Mutating a nanobody at its interface with a DjlA domain protein

The target is a co-chaperone DjlA N-terminal domain-containing protein from Planctomycetota.

Target sequence: MPQFRAMMERMLADGQIDAQEVEELRAFLYADGKIDRKEAEFLLELHRRIERVTPAFERFFYQAIKSHILTDGAIDREEVTWLRSMILADGKVDEREKKLLRELKGEAKAISPEFDQLYAECILA

Starting nanobody, numbered sequentially along the chain: QVQLQESGGGSVQAGGSLRLSCVASGSIKRVFMMDWYRQAPGKQRELVAGIFSAGLTKYGDFVKGRFTISRDNAKNTVYLQMDSLKPEDTAVYYCAAIIKDRGGDSGEYWGHGTQVTVSS

Predicted structure:
């Protein structure tokens, strides 16, 4: 995303994001108490480009994605479409993505049929 | 509605010093980071130094030890103290920042640049 290019370049300079940089990123992104779609898409692109994902960044990443999806407590069709593209990009679902899906199902106040389908595809497969 | 304005550029002889300033103004809710980049003719733009809102700094490998970045949060201003200047430091220096505006939108902003010329 052009509006975050300088930030991405700086954070990818050594191929990883350390815990101190995660805290700076957290403070910025959560300035309004929540993460919007542009910010979530930035995090997704950043995750794709990191050469070596640190445990601190991985934990922050999934927490932020979950927080974004659950902003209004509902997981609607549009959010499922976005989740599907993220989780199934390489045709496989890893354990961290399964954990994310389980947490979303347990914490959402309203769940769409599209989410139940995605959940079945990823968890019961 | 956010603007960045650099100042402090100029000409100096090798071994000299300059101090660059960059002021962010306008509809600002939060400044995430402020950076200095430079670009010499025929070369790609490169990071000189950057500073996050909480004070974490990073420097390009070529300037380590000679330049110091600092900030004044109350004025939304970043400074670059440039010591022991070399002719190789001749370039246009740009201020860049990631800022969340008062509407909640985050964006990347750039100044117009200030020329630094270092003579032998």
């Amino acid at each position: 995303m052009p509006q975050f290019r300088a930030m991405m370049e700086r954070m990818l300079a050594d191929g990883q994001i350390d815990a101190q940089e995660v805290e700076e990123l957290r403070a910025f992104l959560y300035a309004d108490g929540k993460i919007d779609r542009k910010e979530a898409e930035f995090l997704l692109e950043l995750h794709r480009r990191i050469e070596r994902v640190t445990p601190a960044f991985e934990r922050f990443f999934y927490q932020a994605i979950k927080s974004h999806i659950l902003t209004d407590g509902a997981i609607d069709r549009e959010e499922v479409t976005w989740l599907r593209s993220m989780i199934l990009a390489d045709g496989k679902v890893d354990e961290r993505e399964k954990k994310l899906l389980r947490e979303l199902k347990g914490e959402a106040k309203a769940i769409s049929p599209e989410f139940d389908q995605l959940y079945a595809e990823c968890i019961l497969a | 509605q956010v603007q960045l304005q650099e100042s402090g550029g100029g000409s100096v002889q090798a071994g000299g010093s300059l101090r660059l300033s960059c002021v962010a103004s306008g509809s600002i809710k939060r400044v995430f980071m402020m950076d200095w980049y430079r670009q010499a003719p025929g070369k790609q733009r490169e990071l000189v130094a950057g500073i996050f809102s909480a004070g974490l700094t990073k420097y390009g490998d070529f300037v380590k030890g000679r330049f110091t970045i600092s900030r004044d949060n109350a004025k939304n201003t970043v400074y670059l103290q440039m010591d022991s200047l070399k002719p190789e430091d001749t370039a246009v220096y740009y201020c860049a920042a990631i800022i969340k505006d008062r509407g909640g939108d985050s964006g990347e902003y750039w100044g117009h640049g200030t020329q630094v010329t270092v003579s032998s």

All structures and binding outcomes here are predictions from modeled interfaces, not measurements.

The first design mutates the nanobody's aspartate 35 to tyrosine, which is predicted to make it bind worse than the starting sequence, our baseline. Asp35, in CDR1, forms a salt bridge with the target's Arg10. Tyrosine is bulkier and uncharged, so it cannot keep that pairing, and the variant has no reliable modeled placement on the target.

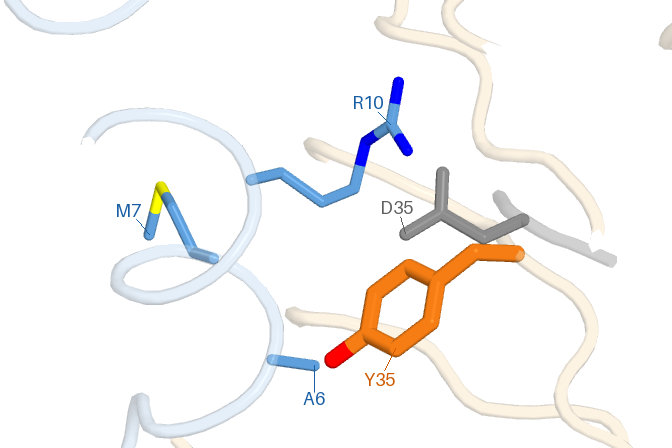
Aspartate 35 (old side chain, gray) to tyrosine (new, orange), with the target's Ala6, Met7 and Arg10 in blue. Throughout, dashed lines are the polar contacts of just the one model drawn; the description keeps to bonds found in a majority of the models.

When phenylalanine 32 goes to asparagine, predicted binding weakens. This CDR1 ring lies against the target's Met7, Glu24 and Phe28. A small polar amide is probably a poor partner for that largely oily patch, and the variant's position is left uncertain.

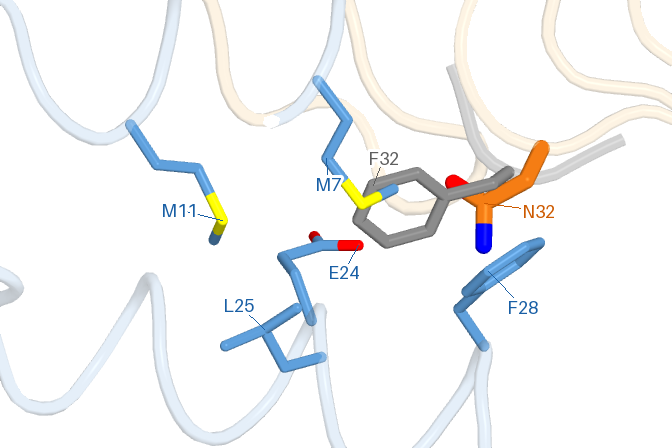
Phenylalanine 32 to asparagine, with the target's Met7, Glu24 and Phe28.

With lysine 29 to tyrosine, modeled binding seems weaker than the baseline's. Lys29, also in CDR1, makes a salt bridge with Asp32 in a target loop. No dependable complex emerges with tyrosine, plausibly because the positive charge is gone.

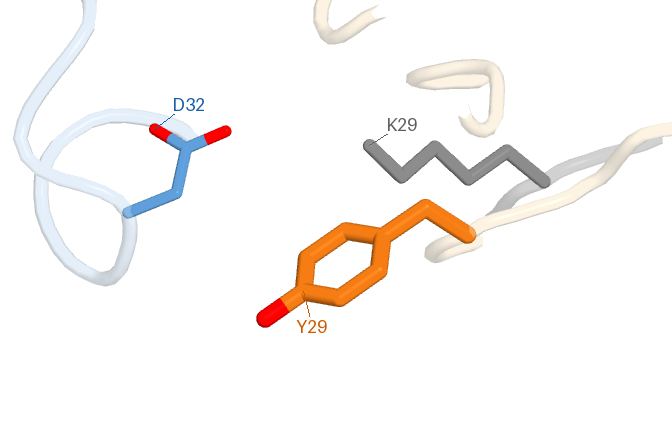
Lysine 29 to tyrosine, with the target's Asp32.

Mutating phenylalanine 32 to leucine is expected to make the nanobody bind worse. Leucine is hydrophobic, yet it too yields no trustworthy arrangement. The patch around the target's Met7 and Phe28 appears to need a ring's size or flatness as well.

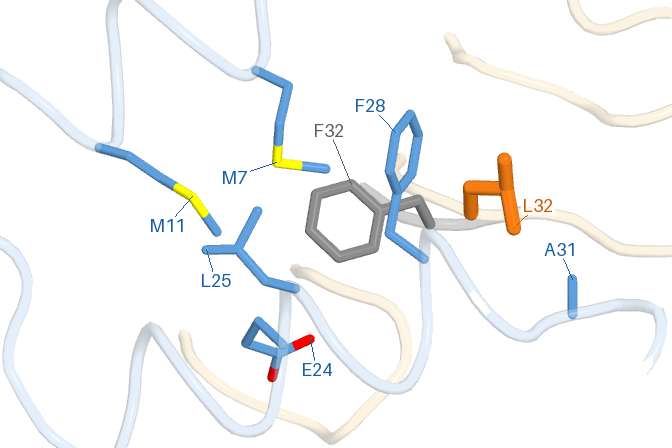
Phenylalanine 32 to leucine, with the target's Met7, Glu24 and Phe28.

For methionine 33 to glutamate, computed binding strength drops. Met33, in CDR1, rests on the target's Ala6 and Met7. The variant cannot be placed with confidence, and putting a charge against these nonpolar residues is a likely cost.

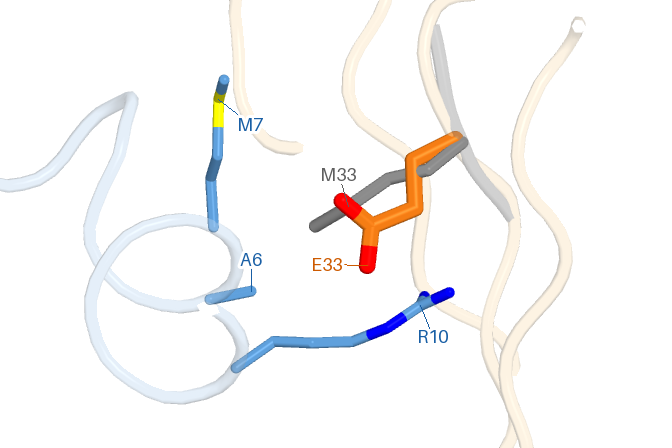
Methionine 33 to glutamate, overlaid on the earlier pose, with the target's Ala6, Met7 and Arg10.

Combining lysine 29 to serine with methionine 33 to aspartate gives lower predicted binding than the baseline. Serine gives up the charge facing the target's Asp32, and aspartate brings an acid to the site beside its Ala6 and Met7. The binding geometry is unresolved, and either mutation could be responsible.

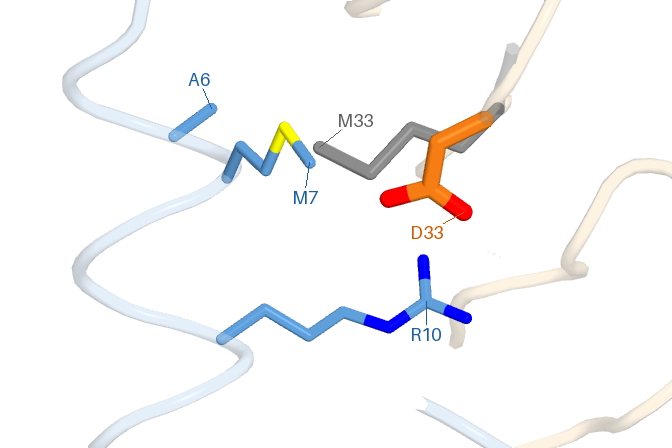
Methionine 33 to aspartate, overlaid on the earlier pose, with the target's Ala6, Met7 and Arg10.

Changing methionine 33 to leucine is predicted to make the nanobody bind better. The side chain trades the target's Ala6 and Met7 for packing against its Arg10. The nanobody's Phe32 gains the target's Ala31 and its Phe52 gains Met7, while its Lys100 loses a salt bridge to Glu39. Leucine stays nonpolar but is branched and less flexible, which may seat the neighboring rings better. This design becomes the baseline.

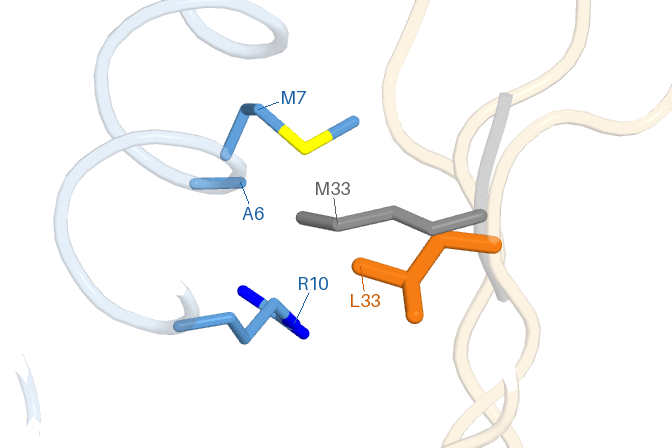
Methionine 33 to leucine, with the target's Ala6, Met7 and Arg10.

With phenylalanine 32 to valine and phenylalanine 52 to alanine together, modeled binding falls sharply. In the baseline, Phe32 touches the target's Phe28 and Ala31, while Phe52, in CDR2, covers its Met7, Arg10, Met11 and Glu24. Removing both rings strips away much nonpolar surface and leaves no credible pose, though we cannot apportion the loss.

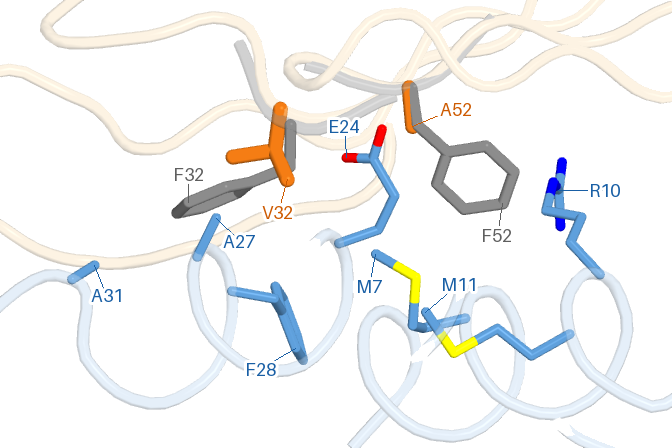
Phenylalanine 32 to valine and phenylalanine 52 to alanine, overlaid on the earlier pose, with the target's Met7, Arg10, Met11 and Phe28.

For isoleucine 98 to phenylalanine plus glutamate 108 to glutamine, both in CDR3, predicted binding seems stronger than the baseline's. Ile98 touches the target's Gln3, Ala6 and Met7, whereas Phe98 meets its Phe4, Met7 and Phe28, an aromatic neighborhood that should suit a ring. Position 108 loses its charge and shifts from the target's Pro2 to Ala6. Neither mutation is tested alone, so the gain belongs to the pair, and both enter the baseline.

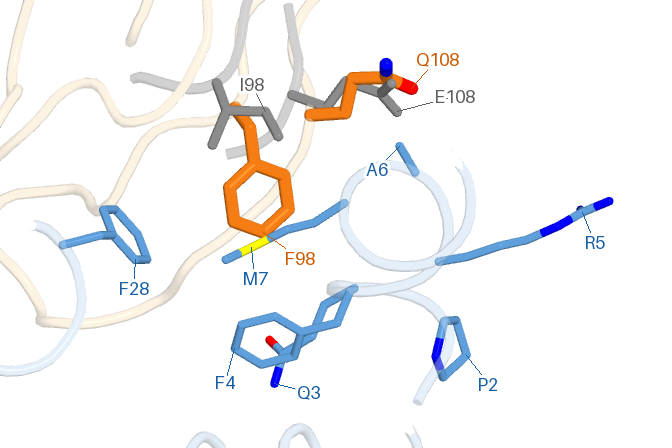
Isoleucine 98 to phenylalanine and glutamate 108 to glutamine, with the target's Phe4, Ala6, Met7 and Phe28.

Mutating glycine 55 to proline makes the nanobody bind worse in the prediction. The backbone of Gly55, in CDR2, hydrogen bonds to the target's Glu24, but Pro55 only grazes its Gln20. The nanobody's Leu56 also loses its own backbone bond to Glu24 and its packing there and on Gln20. Proline has no amide hydrogen and restricts the backbone, so it probably disrupts the loop's hold.

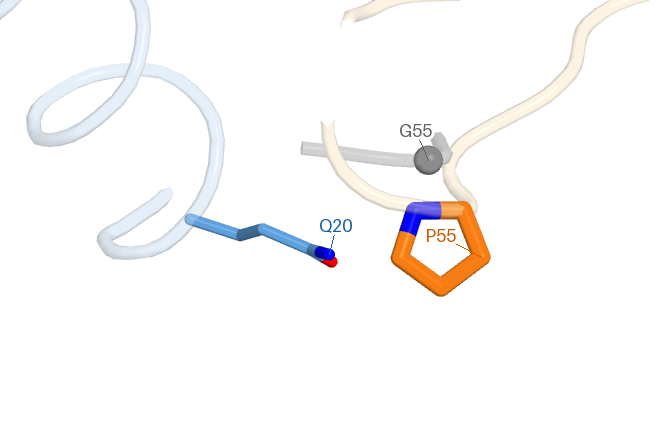
Glycine 55 to proline, with the old binder overlaid on the new pose, beside the target's Gln20.

For phenylalanine 52 to histidine with glutamine 108 to glutamate, expected binding shrinks greatly. Here the baseline has Phe52 against the target's Glu24 and Gln108 against its Ala6, and the variant has no convincing placement. Earlier baselines tolerate Glu108, so suspicion falls on the smaller, more polar histidine, although this design does not isolate it.

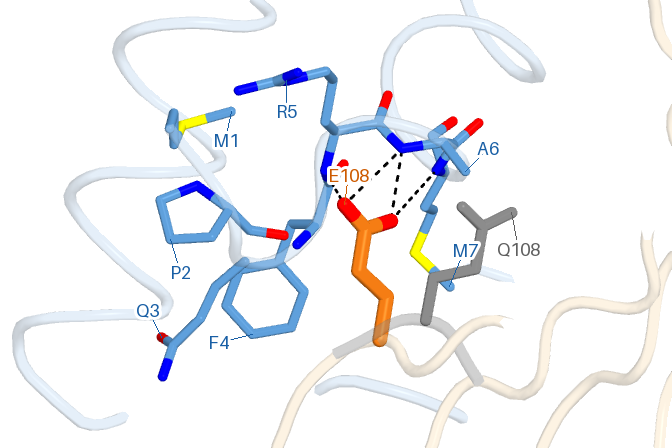
Glutamine 108 to glutamate, with the target's Pro2, Arg5 and Ala6.

With aspartate 35 to glycine, computed binding is far below the baseline's. The side chain that pairs with the target's Arg10 disappears, and so does any well-defined complex. Since both a large and a tiny replacement lose ground, the acid itself is probably what matters.

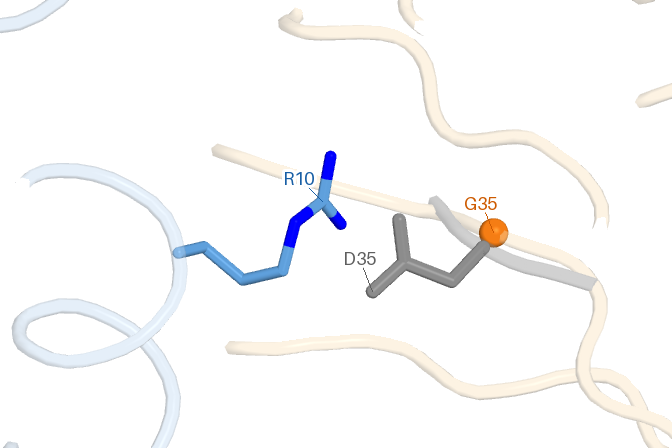
Aspartate 35 to glycine, overlaid on the earlier pose, with the target's Arg10.

Changing phenylalanine 32 to tryptophan is predicted to make the nanobody bind worse. In this comparison both rings contact the target's Met7, Met11, Glu24, Leu25 and Phe28, and tryptophan adds a hydrogen bond to the Glu24 backbone. The contacts do not explain the decline, a reminder that an extra bond need not improve a design.

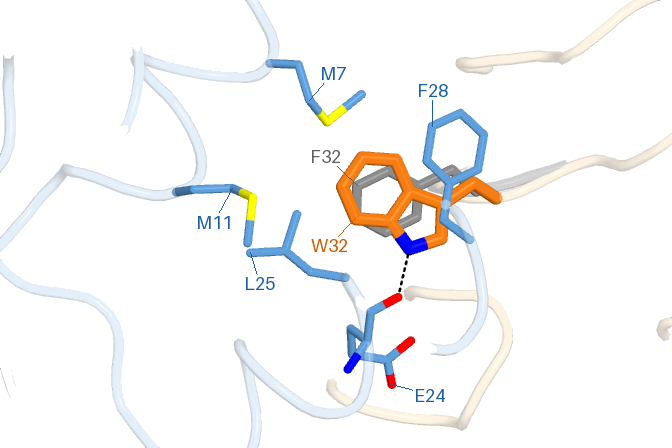
Phenylalanine 32 to tryptophan, with the target's Met7, Met11, Glu24, Leu25 and Phe28.

When phenylalanine 52 becomes glutamate, modeled binding weakens severely, and the variant's location is uncertain. The ring that leans on the target's Glu24 is replaced by a like charge, so repulsion may compound the lost packing.

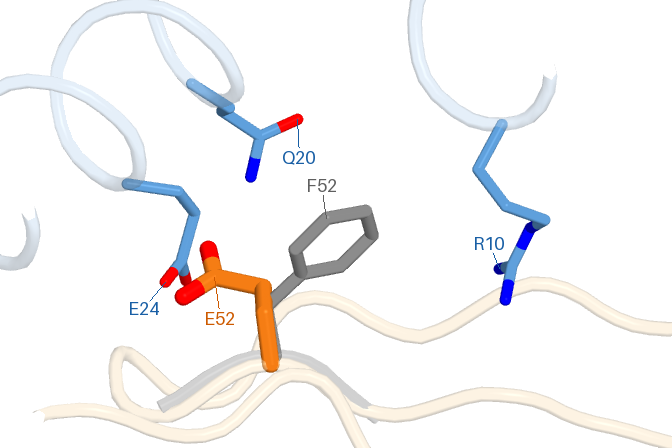
Phenylalanine 52 to glutamate, overlaid on the earlier pose, with the target's Arg10, Gln20 and Glu24.

With alanine 54 to leucine, predicted binding seems stronger than the baseline's. This CDR2 residue keeps its backbone hydrogen bond to the target's Glu24, and the longer side chain now also lies along Glu23, Glu24 and Ala27 on that helix. The added packing likely helps, as even glutamates offer nonpolar carbon near their base. Leu54 joins the baseline.

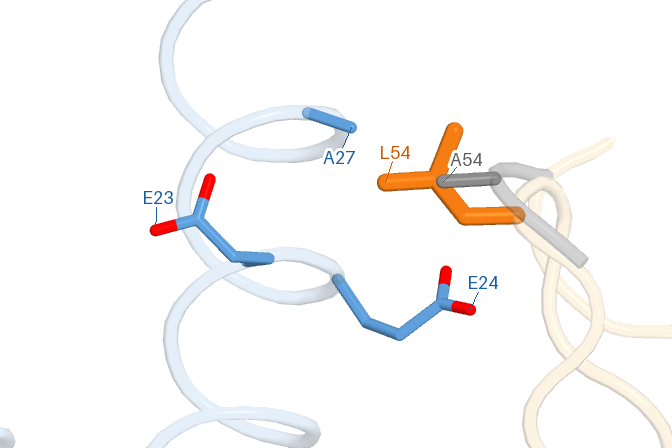
Alanine 54 to leucine, with the target's Glu23, Glu24 and Ala27.

Mutating phenylalanine 52 to leucine is expected to make the nanobody bind far worse. The baseline's ring spans the target's Met7, Arg10, Met11 and Glu24, while the leucine variant finds no reliable fit. Taken with the other replacements here, this suggests a need for a broad, nonpolar aromatic face.

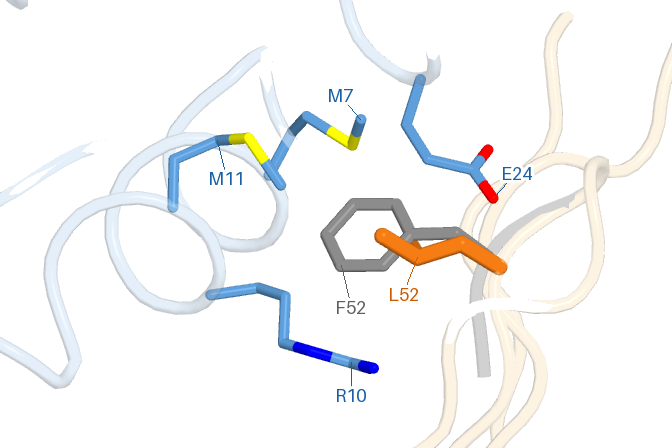
Phenylalanine 52 to leucine, with the target's Met7, Arg10, Met11 and Glu24.

For leucine 33 to glutamate with lysine 100 to arginine, predicted binding drops steeply. Glu33 forms a salt bridge with the target's Arg10 but gives up leucine's packing on Ala6, Met7 and Arg10. In CDR3, Arg100 keeps lysine's salt bridge to the target's Glu39, loses the one to Asp32, and gains packing and a hydrogen bond at Phe28. The nanobody's Phe52 also loses Met7 and Arg10. The earlier result with glutamate at 33 implicates the acid, but arginine's share is unknown.

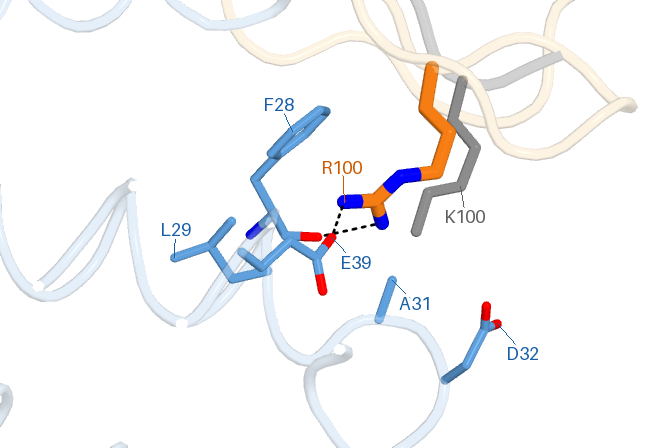
Lysine 100 to arginine, with the target's Phe28, Asp32 and Glu39.

The best design overall carries methionine 33 to leucine, alanine 54 to leucine, isoleucine 98 to phenylalanine and glutamate 108 to glutamine. It is predicted to bind far better than the starting nanobody, with a confidently modeled interface.

Final sequence: QVQLQESGGGSVQAGGSLRLSCVASGSIKRVFLMDWYRQAPGKQRELVAGIFSLGLTKYGDFVKGRFTISRDNAKNTVYLQMDSLKPEDTAVYYCAAFIKDRGGDSGQYWGHGTQVTVSS

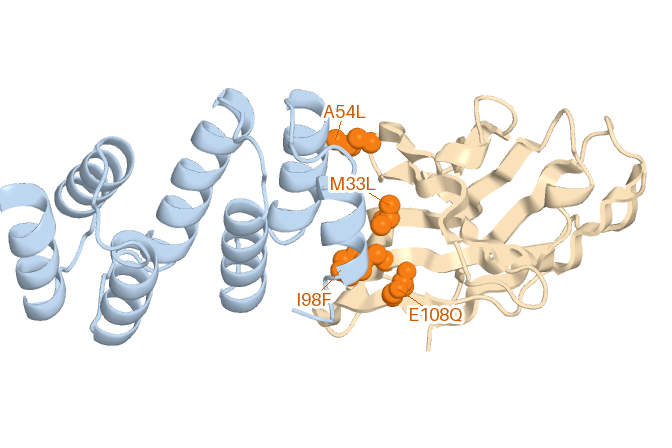
The final complex, with the target pale blue, the nanobody pale orange and the side chains that differ from the start as orange spheres.

For this target, the predictions favor nonpolar side chains over its Phe4, Met7, Met11 and Phe28, surrounded by matched charges. In the nanobody, that means phenylalanine at 32 and 52, leucine at 33, and phenylalanine at 98, whose support comes only in combination with Gln108. They also favor leucine at 54 and glycine at 55, in a loop whose backbone hydrogen bonds to the target's Glu24.

The favored charges are the nanobody's Asp35, facing the target's Arg10, and Lys29, facing its Asp32. The final model also pairs the nanobody's Lys58 with the target's Asp14 and Glu21, and its Lys100 with Asp32 and Glu39, though neither lysine is tested alone. The predictions argue against acids at 33, proline at 55, removing the charge at 29 or 35, and replacing the rings at 32 and 52, even with leucine or, at 32, the larger tryptophan.